Q: What are the target and the starting design?

A: The target is subunit B of bacterial aspartyl/glutamyl-tRNA(Asn/Gln) amidotransferase, possibly just one domain: MLTASKELSEYFEAAVAAHKSPKAISNWVMGDVMRVANERAVESEPDFSDLPVSPQNLAGMVALIDDGTISGKIAKTIFDKMVETGDDARTIVEREGLIQVTDEGAIGSMIDDILAANPDKVEEFRAGKDKLLGFFVGQVMQASGGKANPQAVNKLLSEKLQG

The starting design is an 84-residue minibinder: PSVEEILRALEELVERFRENGGIQEYEEAAELLDIFVFSARGIEEDEETREDARRDVRMLIELYDDFPEIRRLLEEFQRRHLAQ

Structure prediction before any mutation:
């Protein structure tokens, strides 16, 4: 108990030392890192000193989230790949092309194309068929391969559909 | 379960995800599910809405296959209310 608590604190402090984002790192440690640690513990306390994801690698992944390179959904995928391979997050992102589209210009262009391709649905939406929001959001998510940030998509769609 | 019962369960899931603020994947999932629930409340009245929902559910199941709660509810919705 005390040893696991000390090792957990050391893991957390090392990750924060590598990237100063303590709230995000705490969430990852108490969630996904704890899950992995518990899965590896066989009839014993979790061992935070021998995890497949180092505190430095966790911090590196959180840094990519914080600077917008990857989304939270993509980060879950990357974390699992880090557990499987031992590679750092940037290596996995570059190898597998797992970059979130958050640029409002790029998302705006996708939206413009979708609205231009569906003029009847745009007319219906503006006449009051608010349920079509889901259709438009779905089209943007599909066009981006699931990589567009949903909050940005919703915001920009709402702005462009208002006129 | 009915359309309304599943949509209500999805709404409760959205609320739980938003209460866990600071985890961006949960916030992103909550946004998409919230929009889906809003848009799906007409599938019983409108075949276009039903067809749109069928496409959206297929995308959401694929996108969130690593979230058992999301996958389970959406697969149930698809099987019971969106089958062709």
């Amino acid at each position: 108990m005390l040893t696991a608590s000390k090792e957990l604190s050391e893991y957390f402090e090392a990750a924060v030392a590598a990237h100063k984002s303590p709230k995000a790192i705490s969430n990852w440690v108490m969630g996904d890192v704890m899950r992995v640690a518990n899965e590896r513990a066989v009839e014993s306390e979790p061992d935070f000193s021998d995890l497949p994801v180092s505190p430095q690698n966790l911090a590196g992944m959180v840094a990519l989230i914080d600077d917008g390179t990857i989304s939270g959904k993509i980060a879950k995928t990357i974390f699992d790949k880090m557990v499987e391979t031992g590679d750092d997050a940037r290596t996995i992102v570059e190898r597998e092309g797992l970059i979130q589209v958050t640029d409002e210009g790029a998302i705006g262009s996708m939206i413009d194309d979708i609205l231009a391709a569906n003029p009847d649905k745009v007319e219906e939406f503006r006449a009051g068929k608010d349920k079509l929001l889901g259709f438009f959001v779905g089209q943007v998510m599909q066009a981006s391969g699931g990589k567009a940030n949903p909050q940005a998509v919703n915001k920009l769609l709402s702005e462009k559909l208002q006129g | 379960p009915s359309v309304e019962e599943i949509l209500r369960a999805l709404e409760e899931l959205v609320e739980r995800f938003r209460e866990n603020g600071g985890i961006q994947e949960y916030e992103e999932a909550a946004e998409l599910l919230d929009i889906f629930v809003f848009s799906a409340r007409g599938i019983e009245e409108d075949e276009e809405t039903r067809e749109d929902a069928r496409r959206d559910v297929r995308m959401l199941i694929e996108l969130y296959d690593d979230f058992p709660e999301i996958r389970r509810l959406l697969e149930e919705f698809q099987r019971r209310h969106l089958a062709q």

All structures and binding effects here are computed from a model's assessment of the interface, not measured.

Q: How does the binder sit?

A: Its second helix runs from the target's Gly72 past Pro150 and Val137 to Lys131. Its third helix and flanking loops meet the target's Phe135 and Met141 and form salt bridges with Lys73, Lys121 and Lys129.

Q: Should the first round, E25M, E28D and S39E together, be considered a gain in binding?

A: No, predicted binding falls sharply. Originally, Glu25 lies against the target's Gly72, Lys73 and Lys76, Glu28 hydrogen-bonds to Gly72 and Gln100, and Ser39 bonds to the backbone of Lys131 and Gly134. The variant cannot be placed reliably. Glutamate may be too large for the serine's niche, but that substitution is not isolated.

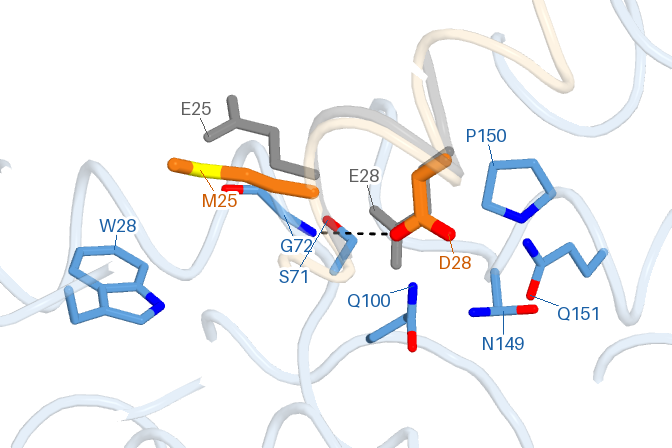
E28D and E25M near the target's Gly72, Gln100 and Pro150, with old side chains gray, new ones orange and target residues blue. Dashes in these pictures mark polar contacts in a single prediction; the description keeps to bonds found in a majority of the models.

Q: How does E28D alone change binding?

A: It leaves predicted binding about as is. The shorter acid gives up the bond to the target's Gly72 backbone but still reaches Gln100 and Pro150. By itself, then, it does not explain the previous loss. The starting design remains the running best.

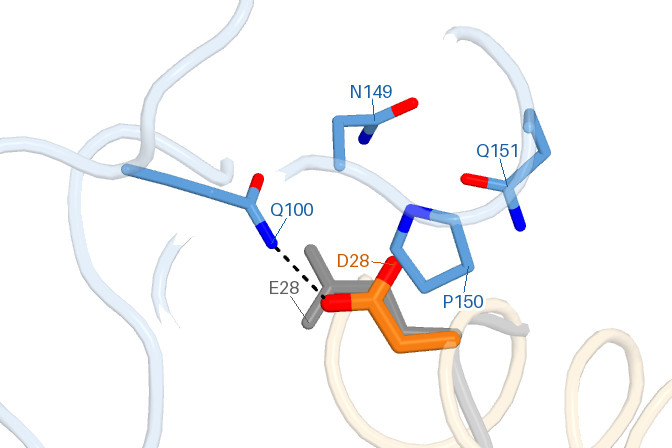
E28D near the target's Gln100 and Pro150, with the old binder laid onto the new pose.

Q: True or false: combining I23S, Q24E and T49I strengthens binding.

A: True, predicted binding improves greatly. On the third helix, Thr49 only grazes the target's Lys129 and Lys131, whereas isoleucine rests against both and Leu132, plausibly covering nonpolar surface. Glu24, replacing a marginally engaged glutamine, hydrogen-bonds to the target's Trp28 and touches Ile65. In the preceding loop, Ser23 gives up isoleucine's contact with Asn27. The binder's Glu27 and Glu28 also lose bonds to Gln151 and Gln100, respectively. No single substitution can be credited, and all three enter the running best.

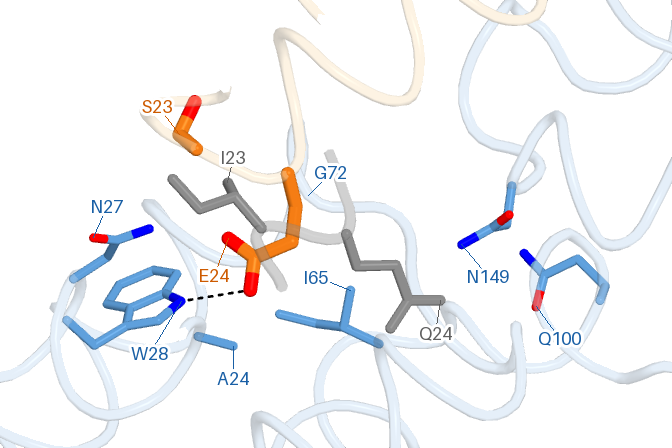
Q24E and I23S near the target's Asn27, Trp28 and Ile65.

Q: Is it correct that a variant with E28R, E31K and R55E outperforms the running best?

A: Incorrect; it is predicted to underperform badly, with no dependable pose. Glu28 otherwise bonds to the target's Gly72 and Lys73 backbone, and Glu31 to Asn154. R55E removes a positive charge near the target's Lys121, which looks helpful, but two new positive charges facing a lysine-rich target may outweigh that.

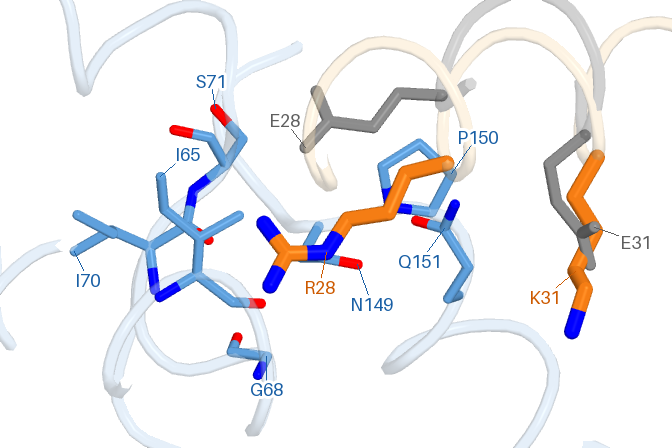
E28R and E31K near the target's Ser71, Pro150 and Gln151, laid onto the earlier design's pose.

Q: Say whether E28D raises binding in the current running best.

A: It doesn't; predicted binding is flat. Aspartate keeps the target's Pro150 but loses Ser71 and the bonds to Gly72 and Lys73, while the binder's Glu27 backbone regains its bond to Gln151. Glutamate's longer reach seems dispensable, though it stays in the design.

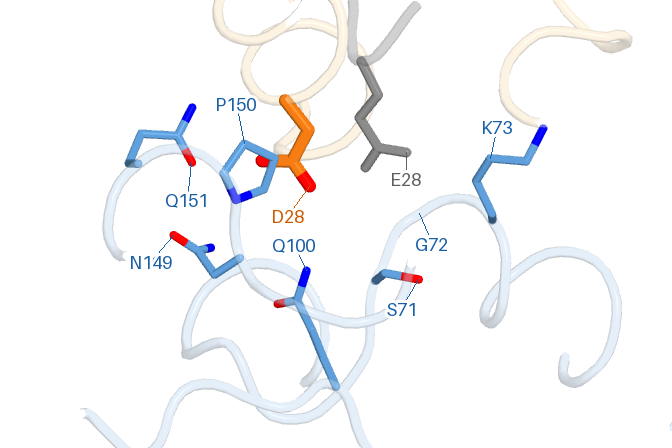
E28D near the target's Gly72, Lys73 and Pro150.

Q: Do G22N, E28V and E48S make a gain-of-binding variant?

A: No, they bring a large predicted loss and an uncertain placement. In the running best, the loop residue Gly22 bonds through its backbone to the target's Asn27, and Glu48 forms salt bridges with Lys121 and Lys129. Serine cannot replace that charge, nor valine the polar end of Glu28, but their shares of the loss are unknown.

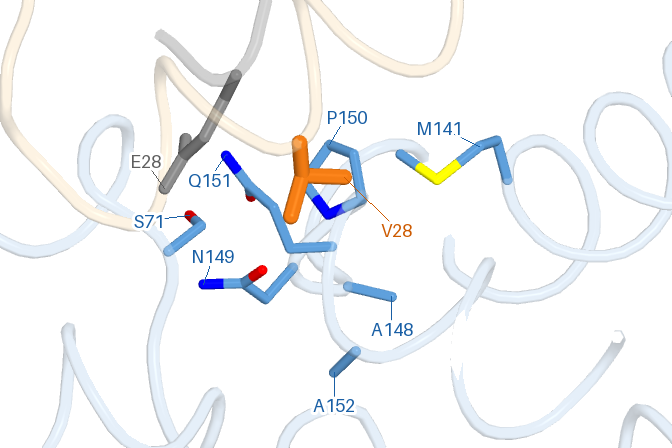
E28V near the target's Ser71 and Pro150, laid onto the earlier design's pose.

Q: What does E28L do to binding?

A: It severely erodes predicted binding. Leucine touches the target's Pro150 but makes no bonds to Gly72 or Lys73, and the binder's Glu24 leaves Ile65. Aspartate loses those same bonds harmlessly, so negative charge or polarity probably matters more here than any particular bond.

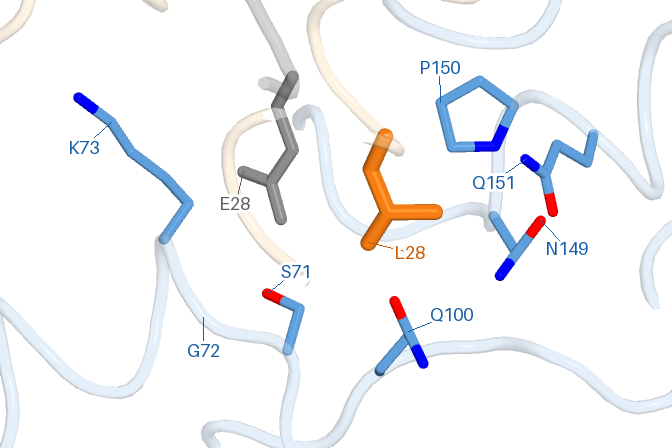
E28L near the target's Gly72, Lys73 and Pro150.

Q: True or false: E62D strengthens binding.

A: True, predicted binding improves. Neither glutamate nor aspartate at this third-helix position touches the target consistently, so the contacts do not explain the gain. Asp62 joins the running best.

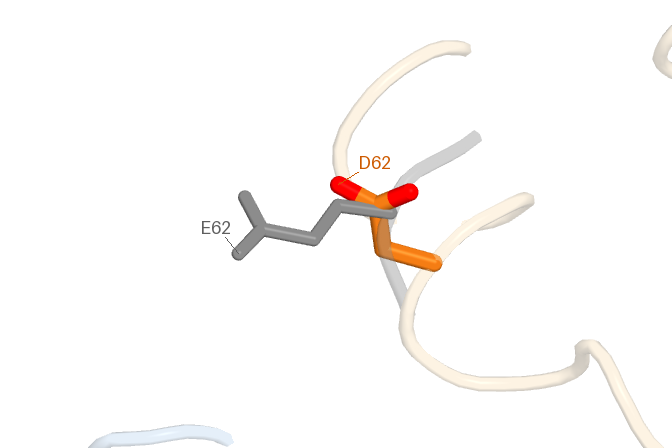
E62D, with no target residue close enough to be drawn.

Q: Is it correct that D52L outperforms the running best?

A: Incorrect; its predicted binding is far weaker. Leucine keeps aspartate's contact with the target's Phe135 but forfeits the salt bridge to Lys121. The binder's Ile49 also slips off Leu132, and a new bond from its Arg55 to Gln139 does not compensate. Even beside an aromatic ring, charge pairing seems worth more than hydrophobicity.

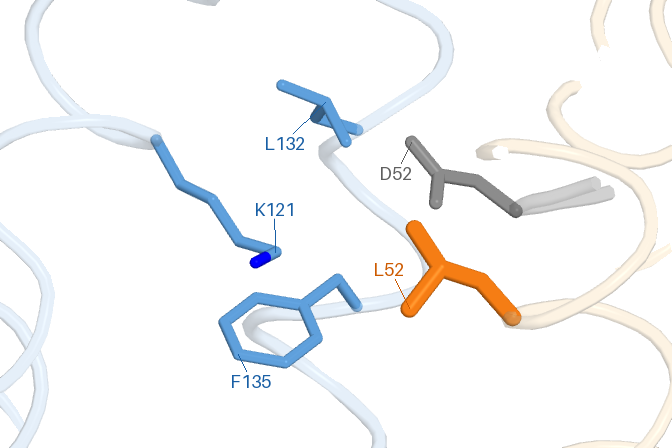
D52L near the target's Lys121, Leu132 and Phe135.

Q: Say whether E48Y, D56V and F67Q together raise binding.

A: They don't; they lower it steeply in the prediction. Tyr48 only brushes the target's Lys121 and Lys129, giving up glutamate's salt bridges and its contact with Leu132. Position 56 stays marginal near Gly134 and Gly138, and loop position 67 loses a faint contact with Lys73. The binder's Glu25 and Glu28 gain interactions with Lys73, to no avail. The lost bridges are the likeliest cause, though not isolated.

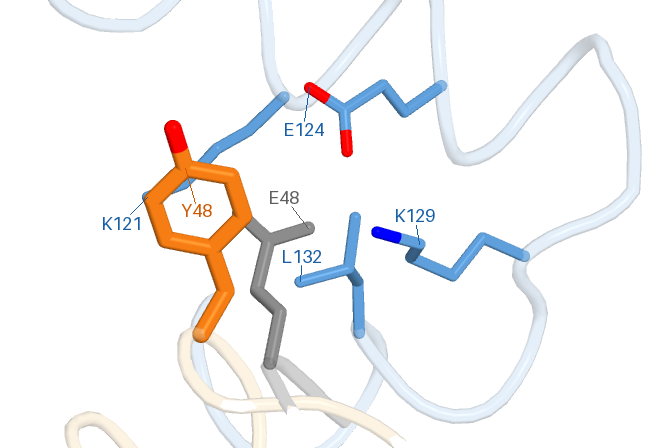
E48Y near the target's Lys121, Glu124, Lys129 and Leu132.

Q: Should E27L, F38L and Y64F count as a gain in binding?

A: No, the variant is expected to bind far worse, and its position is unresolved. Beforehand, Glu27 scarcely meets the target's Gln151, Phe38 lies against Asp130 and Lys131, and Tyr64 against Lys73. Losing a charge, a ring and a hydroxyl at once leaves the cause open.

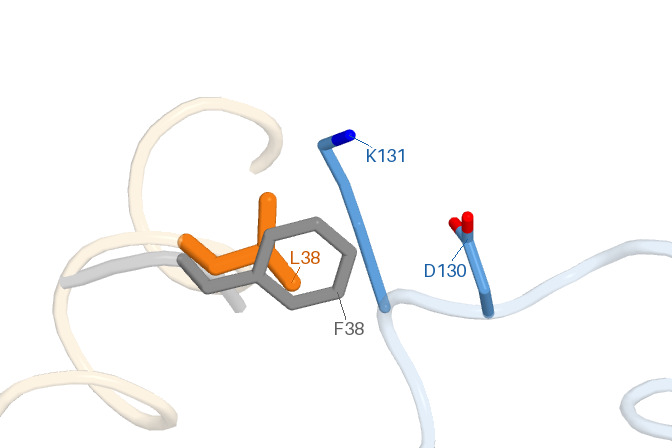
F38L near the target's Asp130 and Lys131, laid onto the earlier design's pose.

Q: How does F38I alone change binding?

A: It erodes predicted binding heavily, leaving no trustworthy pose. Isoleucine is also hydrophobic, so the flat ring of this second-helix phenylalanine probably covers the target's Asp130 and Lys131 in a way a branched chain cannot.

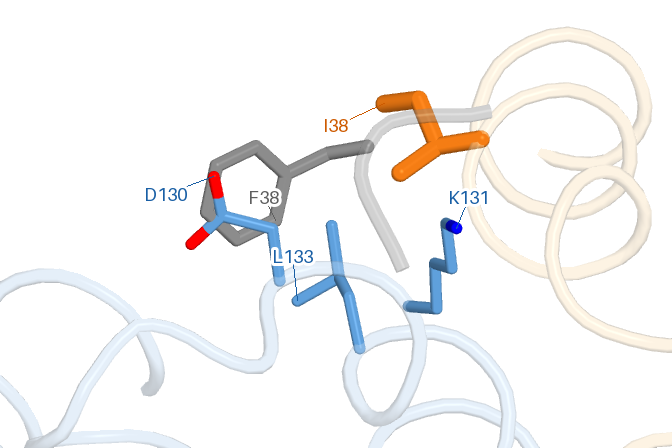
F38I near the target's Asp130, Lys131 and Leu133.

Q: True or false: Y64E strengthens binding.

A: False; predicted binding gets weaker. Tyrosine, on the third helix, leans against the target's Lys73. Glutamate could in principle pair with that lysine, yet makes no lasting contact. A ring along the lysine's hydrocarbon stem apparently serves better.

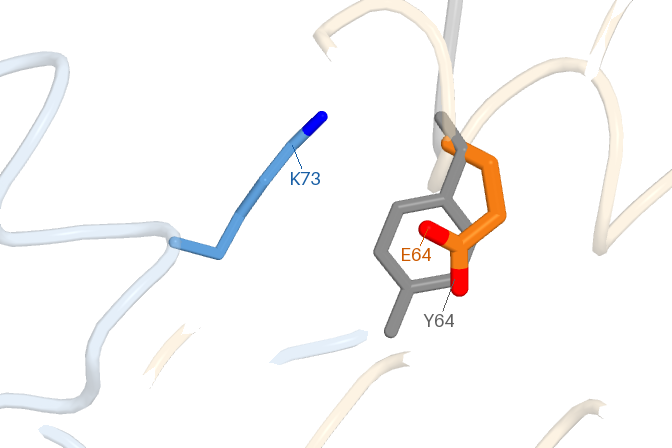
Y64E near the target's Lys73, with the old binder laid onto the new pose.

Q: Is it correct that I35F outperforms the running best?

A: Incorrect; it falls far behind in predicted binding and cannot be placed with confidence. On the second helix, Ile35 nestles among the target's Leu133, Val137 and Asn154. Phenylalanine is presumably too bulky for that space.

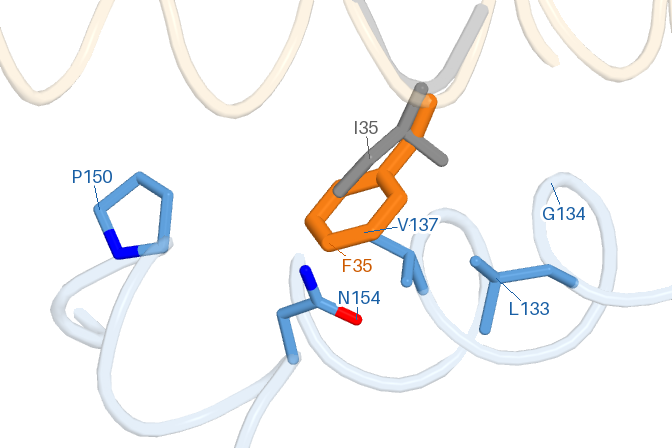
I35F near the target's Leu133, Val137 and Asn154, laid onto the earlier design's pose.

Q: Say whether F38E raises binding.

A: It doesn't; predicted binding drops sharply, with no reliable pose. Glutamate might attract the target's Lys131, but could also repel Asp130. Since isoleucine fares badly too, the missing ring is the simplest shared explanation.

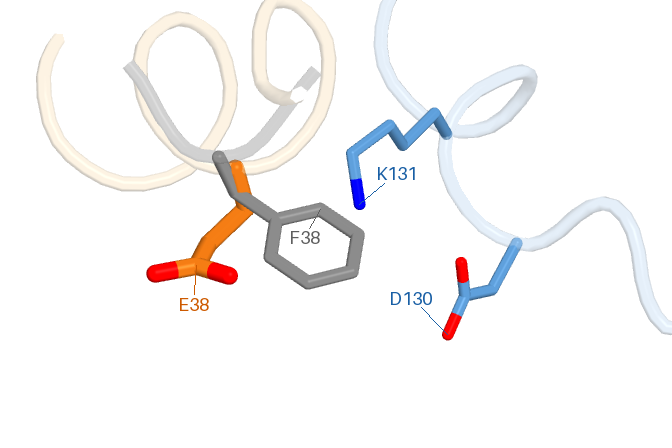
F38E near the target's Asp130 and Lys131, laid onto the earlier design's pose.

Q: Do E28I, I35W and Y64E make a gain-of-binding variant?

A: No, the predicted loss is large and the placement unclear. They replace the acid beside the target's Pro150, enlarge the residue facing Leu133 and Val137, and remove the ring at Lys73. Each repeats or resembles an earlier unfavorable substitution, so all may contribute.

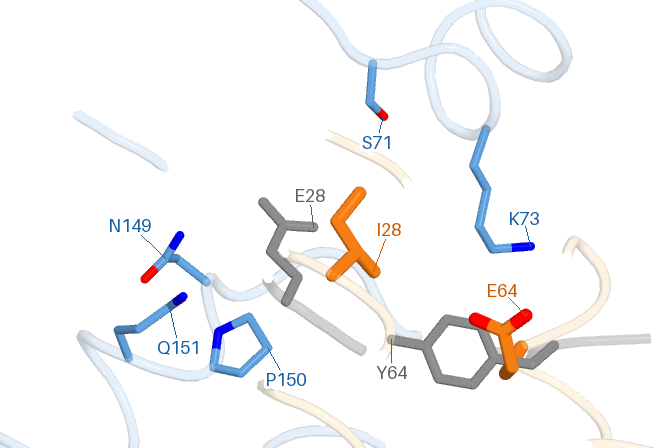
E28I and Y64E near the target's Lys73 and Pro150, laid onto the earlier design's pose.

Q: Which design is best overall?

A: The one carrying I23S, Q24E, T49I and E62D, predicted to bind far better than the start, with a confidently modelled interface: PSVEEILRALEELVERFRENGGSEEYEEAAELLDIFVFSARGIEEDEEIREDARRDVRMLIDLYDDFPEIRRLLEEFQRRHLAQ

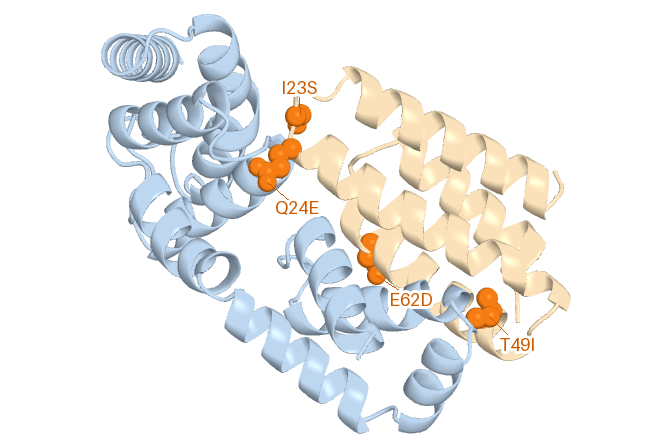
The final complex, with the target pale blue, the binder pale orange and side chains that differ from the start as orange spheres.

Q: What does this target want from a binder?

A: The predictions favor a close-fitting nonpolar center with acids around it. On the binder's second helix, that means isoleucine at 35 against the target's Leu133 and Val137, an aromatic ring at 38 over Asp130 and Lys131, and either acid at 28 beside Pro150. The best design also retains Leu32 and Met59 against Met141, and hydrogen bonds from Glu31 and Ser39, though none is tested alone.

On the third helix, they favor an acid at 52, and probably 48, facing the target's Lys121 and Lys129, and tyrosine at 64 against Lys73. Ile49 against Leu132 is favored as part of a group, and Asp62 for reasons unclear. They disfavor extra bulk at 35, nonpolar replacements for the acids at 28 and 52, and trading the rings at 38 or 64 for acids merely because a lysine is near.